# Substitutions in an antibody Fv against a Bacillota protein

The target was the CXXX repeat peptide modification system protein from Bacillota.

Target sequence: MSNEKVGIVSEQEKDEILNLYERKTALQELFSSLPCLNNDIAEIELIYEKIVADLGKTTVKLEHWWSEKARKYTWKSSANGSWKIDFNTNEIFLIKVE

Starting Fv, with heavy and light chains each numbered sequentially: VH: QVQLQQSGPELVRPGASVKMSCKASGYDFTDQIMHWVKQRPGQALEWIGMIFPLSGISTLNQKFRGKATLNVDKSSNTAYMQLSSLTSEDSAVYYCARLSFLKAYWGQGTTLTVSS VL: DIQMTQSPASLSASVGETVTITCRASENINKRLTWYQQKQGKSPQLLVYNANNLAEGVPSRFSGSGSGTQFSLKINSLQPEDFGGYFCQHKSYIRVTFGGGTKLEVK

Folding the sequences together gives this model.
Amino acid sequence: MSNEKVGIVSEQEKDEILNLYERKTALQELFSSLPCLNNDIAEIELIYEKIVADLGKTTVKLEHWWSEKARKYTWKSSANGSWKIDFNTNEIFLIKVE
Amino acid sequence: QVQLQQSGPELVRPGASVKMSCKASGYDFTDQIMHWVKQRPGQALEWIGMIFPLSGISTLNQKFRGKATLNVDKSSNTAYMQLSSLTSEDSAVYYCARLSFLKAYWGQGTTLTVSS
Amino acid sequence: DIQMTQSPASLSASVGETVTITCRASENINKRLTWYQQKQGKSPQLLVYNANNLAEGVPSRFSGSGSGTQFSLKINSLQPEDFGGYFCQHKSYIRVTFGGGTKLEVK
């Protein structure tokens, strides 16, 4: 795998996507904890539906963030690569499988 | 600017319920988790729970299950907390807060006094 | 659940002194620790995030350190406005835990 810096985002843009990842991970952890709650099945089903709906919308917002910023900044791309962000430096890296 | 404006002080009798509000502005309300925190006079902060405004899903500190209920009204950008079966132990300042790993925004607090 | 043990509970110091407040986590929390200042009658104000990053506008005499289970907030050369309450916070994705707090008083 290779790691090439292709851009940088603003502090505000970093905060936007970090909040979406925090939200996504929080929803995933809630989803994983449902069997351990020992709630009745009807309650678990309602909570499950809410988590899945929120995860879906959060994932769409993440995908839009990536596509919008890639278009705004015209980052170098590759058919066999993906972009990653370094939350400490706001740097965008292209990660390729060789 | 992010602002969290909480409802005014409450004076209630033991056994009653109270509902307090937290109106958010300066950001997309549905994008951010809202937290609630209790602080009795001279005591530490105590996390009550959090709510996802988009879906309405919430989770509570076990100590507050059966005591607190969290809700939102997305159309008014307002989070609500209801406290039930009030006792003198519930007399405190209650905060709403947006807490992330990098940032924190706090409301001004709502003082609840439970008095006979 | 993760427990946060903050010490000392109260601390007396003079202007110009250097003080250190500590928090211990019951398990490894990496750098997911936040420090707040709270003046009497006010909501908490962010000082340090991710254990060692100063928040916007916080004077450089404040510093945070630590990782894992042991964390410190250091205040060099205390100023009159630094007296008040201090709290640590740990946040995971679905839980928040606060330390017991430290009351910093003028000697």
């Amino acid at each position: 795998m290779s790691n090439e810096k292709v851009g940088i985002v603003s502090e505000q843009e970093k905060d936007e996507i970090l909040n979406l990842y925090e939200r996504k991970t929080a929803l995933q952890e809630l989803f994983s904890s449902l069997p351990c709650l020992n709630n009745d099945i009807a309650e678990i089903e309602l909570i499950y539906e809410k988590i899945v709906a929120d995860l879906g919308k959060t994932t769409v917002k993440l995908e839009h963030w990536w596509s919008e910023k890639a278009r705004k900044y015209t980052w170098k791309s590759s058919a066999n690569g993906s972009w990653k962000i370094d939350f400490n430096t706001n740097e965008i890296f292209l990660i390729k499988v060789e | 600017q992010v602002q969290l404006q909480q409802s005014g002080p409450e004076l209630v009798r033991p056994g009653a319920s109270v509902k307090m509000s937290c109106k958010a502005s300066g950001y997309d309300f549905t994008d951010q988790i809202m937290h609630w925190v209790k602080q009795r006079p001279g005591q530490a902060l105590e996390w009550i729970g959090m709510i996802f405004p988009l879906s309405g899903i919430s989770t509570l500190n076990q100590k507050f299950r059966g005591k607190a209920t969290l809700n939102v009204d997305k159309s008014s950008n307002t989070a609500y907390m209801q406290l039930s079966s009030l006792t003198s132990e519930d007399s405190a300042v209650y905060y709403c807060a947006r807490l992330s790993f990098l940032k924190a925004y706090w409301g001004q607090g709502t003082t609840l006094t439970v008095s006979s | 659940d993760i427990q946060m043990t903050q010490s000392p509970a109260s601390l007396s110091a003079s202007v110009g002194e250097t003080v250190t407040i500590t928090c211990r986590a019951s398990e490894n929390i990496n750098k997911r620790l936040t420090w707040y200042q709270q003046k009497q009658g006010k909501s908490p104000q962010l000082l340090v995030y991710n254990a060692n990053n100063l928040a916007e506008g916080v004077p450089s005499r404040f510093s945070g350190s630590g990782s894992g289970t042991q964390f410190s907030l250091k205040i060099n050369s205390l100023q009159p406005e630094d007296f008040g309450g201090y709290f640590c916070q740990h946040k995971s994705y679905i839980r928040v835990t606060f330390g017991g707090g430290t009351k910093l008083e003028v000697k």

No laboratory measurements stand behind these structures or binding outcomes; all are computed predictions.

1. Light p.Tyr93Asn left predicted affinity essentially unchanged from the starting Fv, which served as the template (the best design so far). Tyrosine had lain against target Glu22, Thr25, Ala26 and Glu29. Asparagine lost Glu22 but hydrogen-bonded to Glu29, perhaps an even trade. The template was retained.

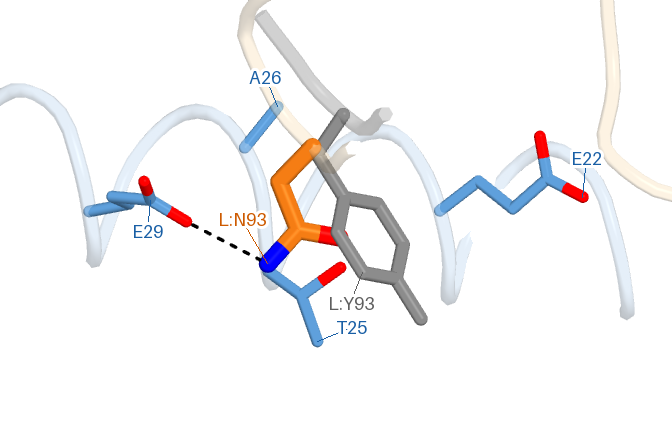
Light p.Tyr93Asn, with the old side chain gray, the new one orange, and target Glu22, Thr25, Ala26 and Glu29 blue. In every panel, a dashed line is a polar contact in that particular model; only those that persist from model to model count as bonds in the text.

2. Heavy p.Phe52Val with heavy p.Leu102Ala was predicted to impair binding severely. Phenylalanine had contacted target Arg23, Ala26, Leu27 and Leu30, and leucine had met target Lys14 and Leu18. Both substitutions removed nonpolar surface, a plausible cost, but the complex could not be modelled reliably, and neither was kept.

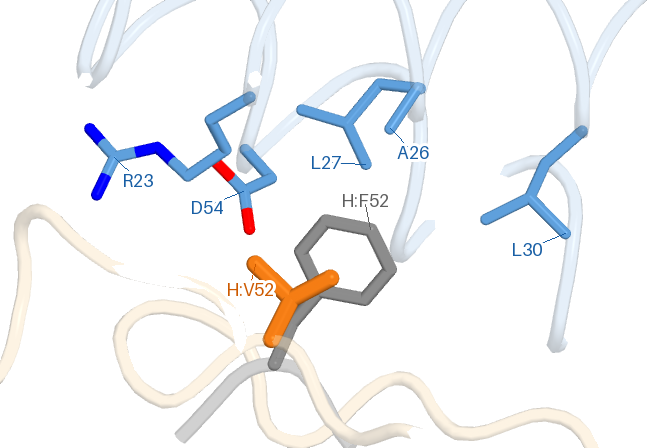
Heavy p.Phe52Val beside target Arg23, Ala26, Leu27 and Leu30.

3. With light p.Ile94Thr, the design was predicted to bind about as well as the template. Threonine preserved isoleucine's packing against target Ala26 and Leu30, while the contact with target Glu29 became a hydrogen bond. This partly polar site seemed to accept either branched side chain. The template kept isoleucine.

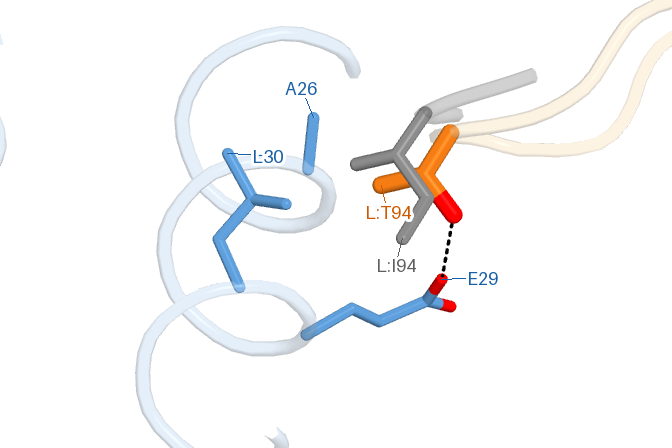
Light p.Ile94Thr beside target Ala26, Glu29 and Leu30.

4. Heavy p.Ser100Pro was combined with light p.Tyr93Trp, and predicted affinity fell sharply. Proline, like serine, only grazed target Asn19 and Glu22, and tryptophan covered the same residues as tyrosine, so the contacts did not explain the loss. Proline may have strained heavy CDR3, but its effect was not isolated. The pair was dropped.

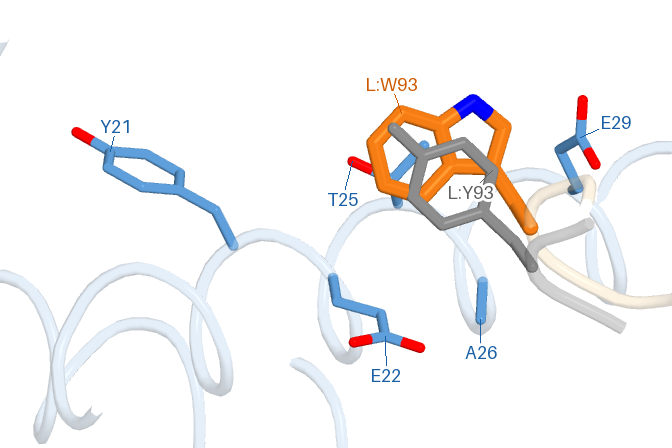
Light p.Tyr93Trp with target Tyr21, Glu22, Thr25, Ala26 and Glu29.

5. Heavy p.Arg98Asn and light p.Tyr93Leu together were predicted to diminish binding greatly. Arginine had made only marginal contact with target Asn19, whereas tyrosine had stretched along the target helix from Glu22 to Glu29. No dependable model of the new interface emerged, leaving the cause unresolved and the template unchanged.

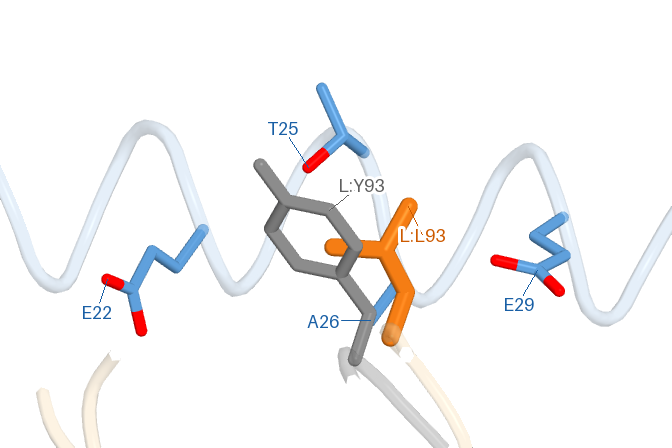
Light p.Tyr93Leu near target Glu22, Thr25, Ala26 and Glu29.

6. Heavy p.Leu102Ile made no appreciable difference to predicted affinity. Both isomers rested against target Lys14 and Leu18, suggesting that the position of the branch mattered little. Leucine stayed in the template.

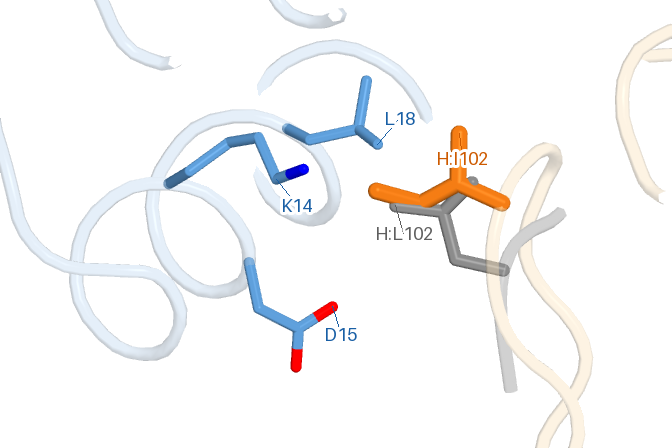
Heavy p.Leu102Ile beside target Lys14, Asp15 and Leu18.

7. The design carrying heavy p.Ile33Tyr was predicted to bind far worse. Isoleucine had only brushed target Arg23 and Ala26. The larger ring may not have fitted there, although without a trustworthy bound structure this remained conjecture. The substitution was discarded.

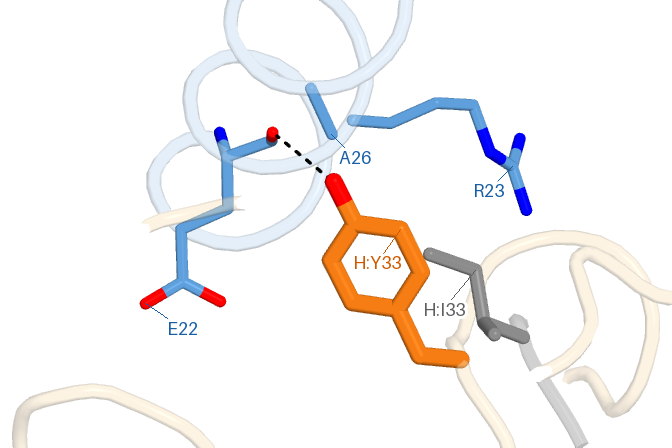
Heavy p.Ile33Tyr near target Glu22, Arg23 and Ala26.

8. With heavy p.Phe52Tyr, predicted affinity decreased. Tyrosine kept phenylalanine's contacts with target Leu27 and Leu30 and hydrogen-bonded to target Asp54, but no longer packed against Arg23 or Ala26. The Fv shifted, gaining light-chain hydrogen bonds while losing contacts that included the salt bridge from heavy Asp31 to target Lys61. Accommodating the hydroxyl apparently cost more than it returned, and phenylalanine was retained.

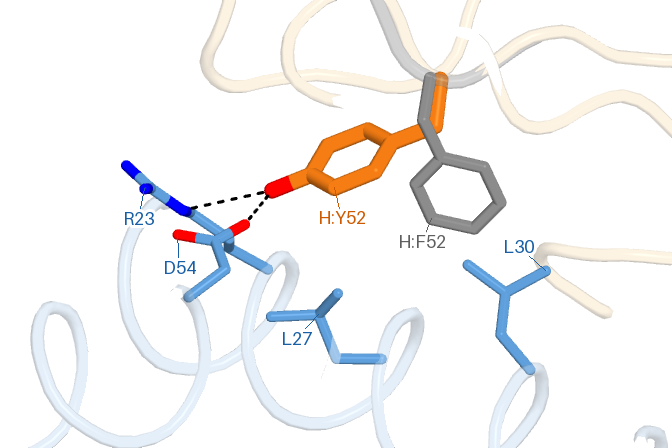
Heavy p.Phe52Tyr with target Arg23, Leu27, Leu30 and Asp54, the old binder superimposed on the new pose.

9. Heavy p.Phe52Trp with heavy p.Leu54Tyr was predicted to impair binding. Tryptophan lost the contact with target Leu30, and tyrosine hydrogen-bonded to target Lys57, where leucine had packed. The Fv moved, pairing light Arg32 with target Glu29 but separating heavy Asp31 from target Lys61 and heavy Ser55 from target Asp54. The added bulk may have displaced heavy CDR2. Neither substitution was adopted.

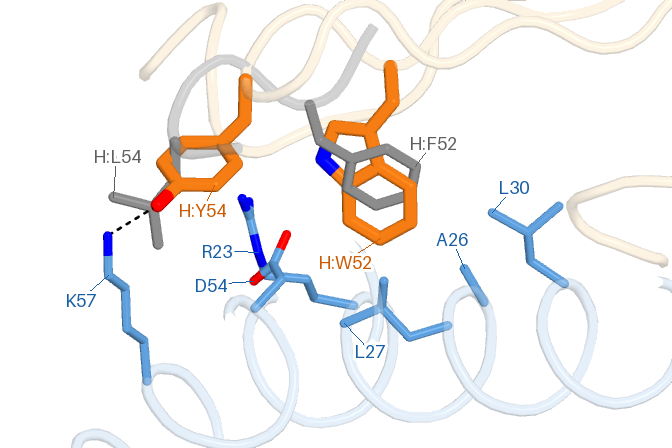
Heavy p.Phe52Trp and p.Leu54Tyr with target Arg23, Ala26, Leu27, Leu30, Asp54 and Lys57.

10. Heavy p.Gln32Tyr was predicted to improve binding. Both side chains packed against target Asn19, so no new partner accounted for the gain. A rigid ring may have offered a broader surface than flexible glutamine. This design became the template.

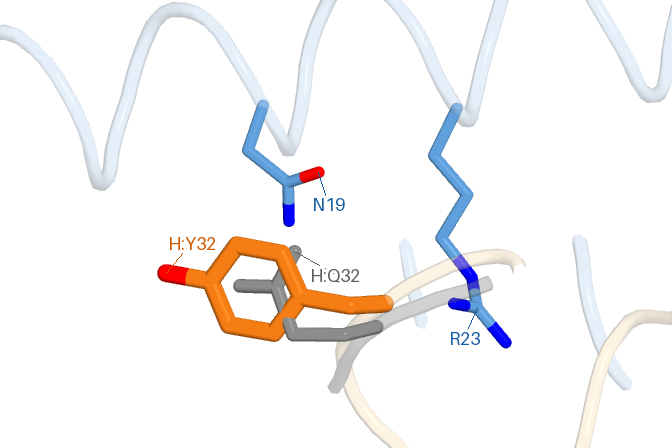
Heavy p.Gln32Tyr beside target Asn19 and Arg23.

11. When heavy p.Asp31Tyr was introduced, predicted affinity fell steeply. Aspartate had formed a salt bridge with target Lys61 and a backbone hydrogen bond with target Arg23; tyrosine merely rested against both. A new contact between heavy Leu102 and target Phe87 did not compensate. This basic patch probably favored a negative charge, and the template kept aspartate.

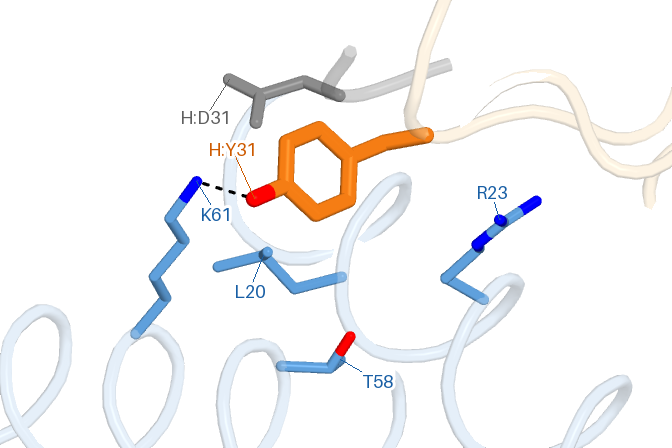
Heavy p.Asp31Tyr with target Leu20, Arg23, Thr58 and Lys61.

12. Heavy p.Tyr32Phe and heavy p.Phe52Ile together were predicted to diminish binding severely. Heavy position 32 still met target Asn19, but the Fv shifted, and isoleucine reached only target Leu27, where the template's ring had also met Arg23 and Leu30. The lost packing was a likely cause, though the substitutions were not tested separately. Both were dropped.

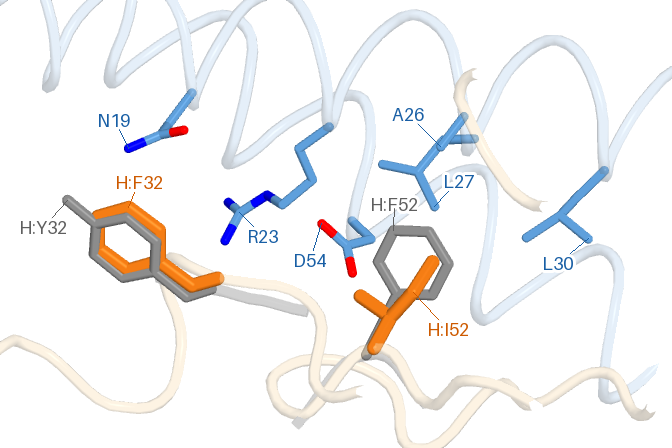
Heavy p.Phe52Ile and p.Tyr32Phe with target Asn19, Arg23, Ala26, Leu27 and Leu30.

13. Heavy p.Leu54Glu was combined with light p.Tyr93His, and predicted affinity rose. In the template, leucine had packed only against target Asp54; glutamate kept that contact and added a salt bridge to target Lys57. Histidine preserved most of tyrosine's packing and hydrogen-bonded to target Glu29. Elsewhere, heavy Asp31 traded its backbone hydrogen bond with target Arg23 for a salt bridge, and heavy Lys103 paired with target Glu11. Better charge matching plausibly helped, but neither substitution could be credited alone. Both entered the template.

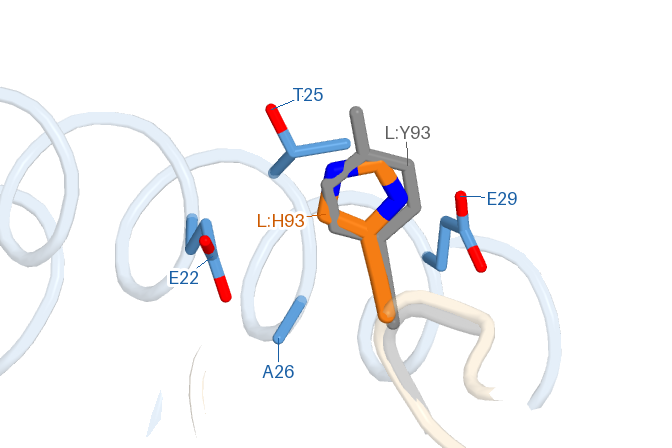
Light p.Tyr93His beside target Glu22, Thr25, Ala26 and Glu29.

14. Heavy p.Ser100Asn with heavy p.Leu102Gln was predicted to boost binding. Serine had scarcely reached the target, whereas asparagine hydrogen-bonded to its Asp15 and Asn19. Glutamine kept leucine's contact with target Leu18 and hydrogen-bonded to target Lys14 and the Phe87 backbone. Heavy Arg98 also replaced heavy Lys103 as the salt-bridge partner of target Asp15. Amides both donate and accept hydrogen bonds, which probably suited this polar surface. The pair was carried forward.

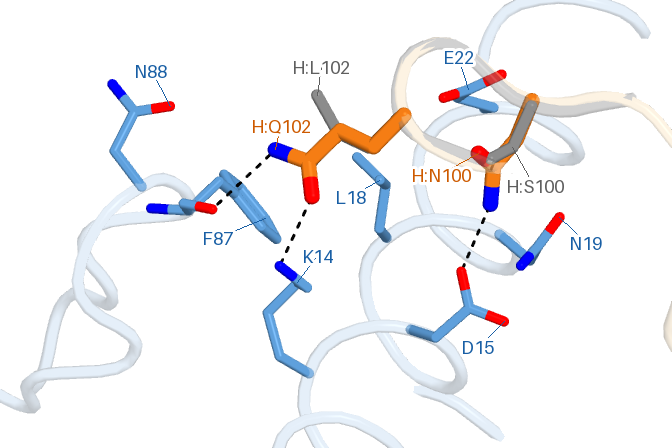
Heavy p.Leu102Gln and p.Ser100Asn with target Lys14, Asp15, Leu18, Asn19 and Phe87.

15. With heavy p.Ile57Glu and light p.His93Leu, predicted affinity decreased greatly. Isoleucine had packed against target Ile47, Lys50 and Ile51; glutamate formed a salt bridge with Lys50 but lost Ile51. Leucine met target Glu29 but gave up histidine's contact with Glu22. Despite new polar contacts from heavy CDR3, salt bridges from heavy Asp28 to target Lys61 and from heavy Asp31 to target Arg23 disappeared. A charge on a largely nonpolar patch may have been costly, although either substitution could have contributed. The template stood.

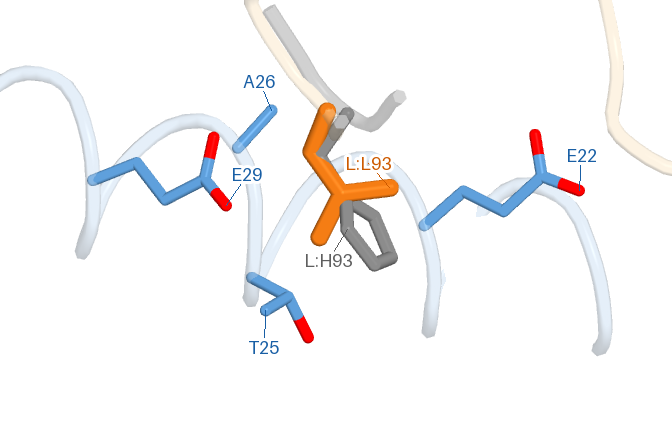
Light p.His93Leu near target Glu22, Thr25, Ala26 and Glu29.

Design 14 was the best overall and was predicted to bind far better than the starting Fv. It carried heavy p.Gln32Tyr, p.Leu54Glu, p.Ser100Asn and p.Leu102Gln with light p.Tyr93His, and its interface was modelled with confidence.

Final sequence: VH: QVQLQQSGPELVRPGASVKMSCKASGYDFTDYIMHWVKQRPGQALEWIGMIFPESGISTLNQKFRGKATLNVDKSSNTAYMQLSSLTSEDSAVYYCARLNFQKAYWGQGTTLTVSS VL: DIQMTQSPASLSASVGETVTITCRASENINKRLTWYQQKQGKSPQLLVYNANNLAEGVPSRFSGSGSGTQFSLKINSLQPEDFGGYFCQHKSHIRVTFGGGTKLEVK

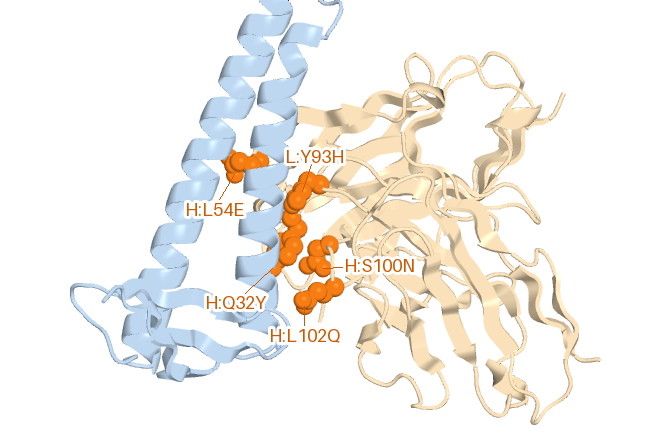
The final complex, with the target pale blue, the binder pale orange and side chains that differ from the start as orange spheres.

The predictions favored a nonpolar center surrounded by matched polar groups. Heavy position 52 was best served by phenylalanine against target Arg23, Ala26, Leu27 and Leu30, with heavy Ile57 covering target Ile47 and Ile51 nearby. Around them, acidic heavy residues 28, 31 and 54 faced the target's basic Arg23, Lys57 and Lys61, while heavy Arg98, heavy Lys103 and light Lys91 paired with target Asp15, Glu11 and Glu22, respectively. Tyrosine was favored at heavy 32, as were amides at heavy 100 and 102 together. Light 93 and 94 tolerated smaller polar side chains.

The predictions argued against replacing heavy Phe52 or placing tyrosine at heavy 31 or 33. Proline at heavy 100, asparagine at heavy 98, glutamate at heavy 57, and leucine or tryptophan at light 93 also warranted caution, although each appeared only alongside another substitution.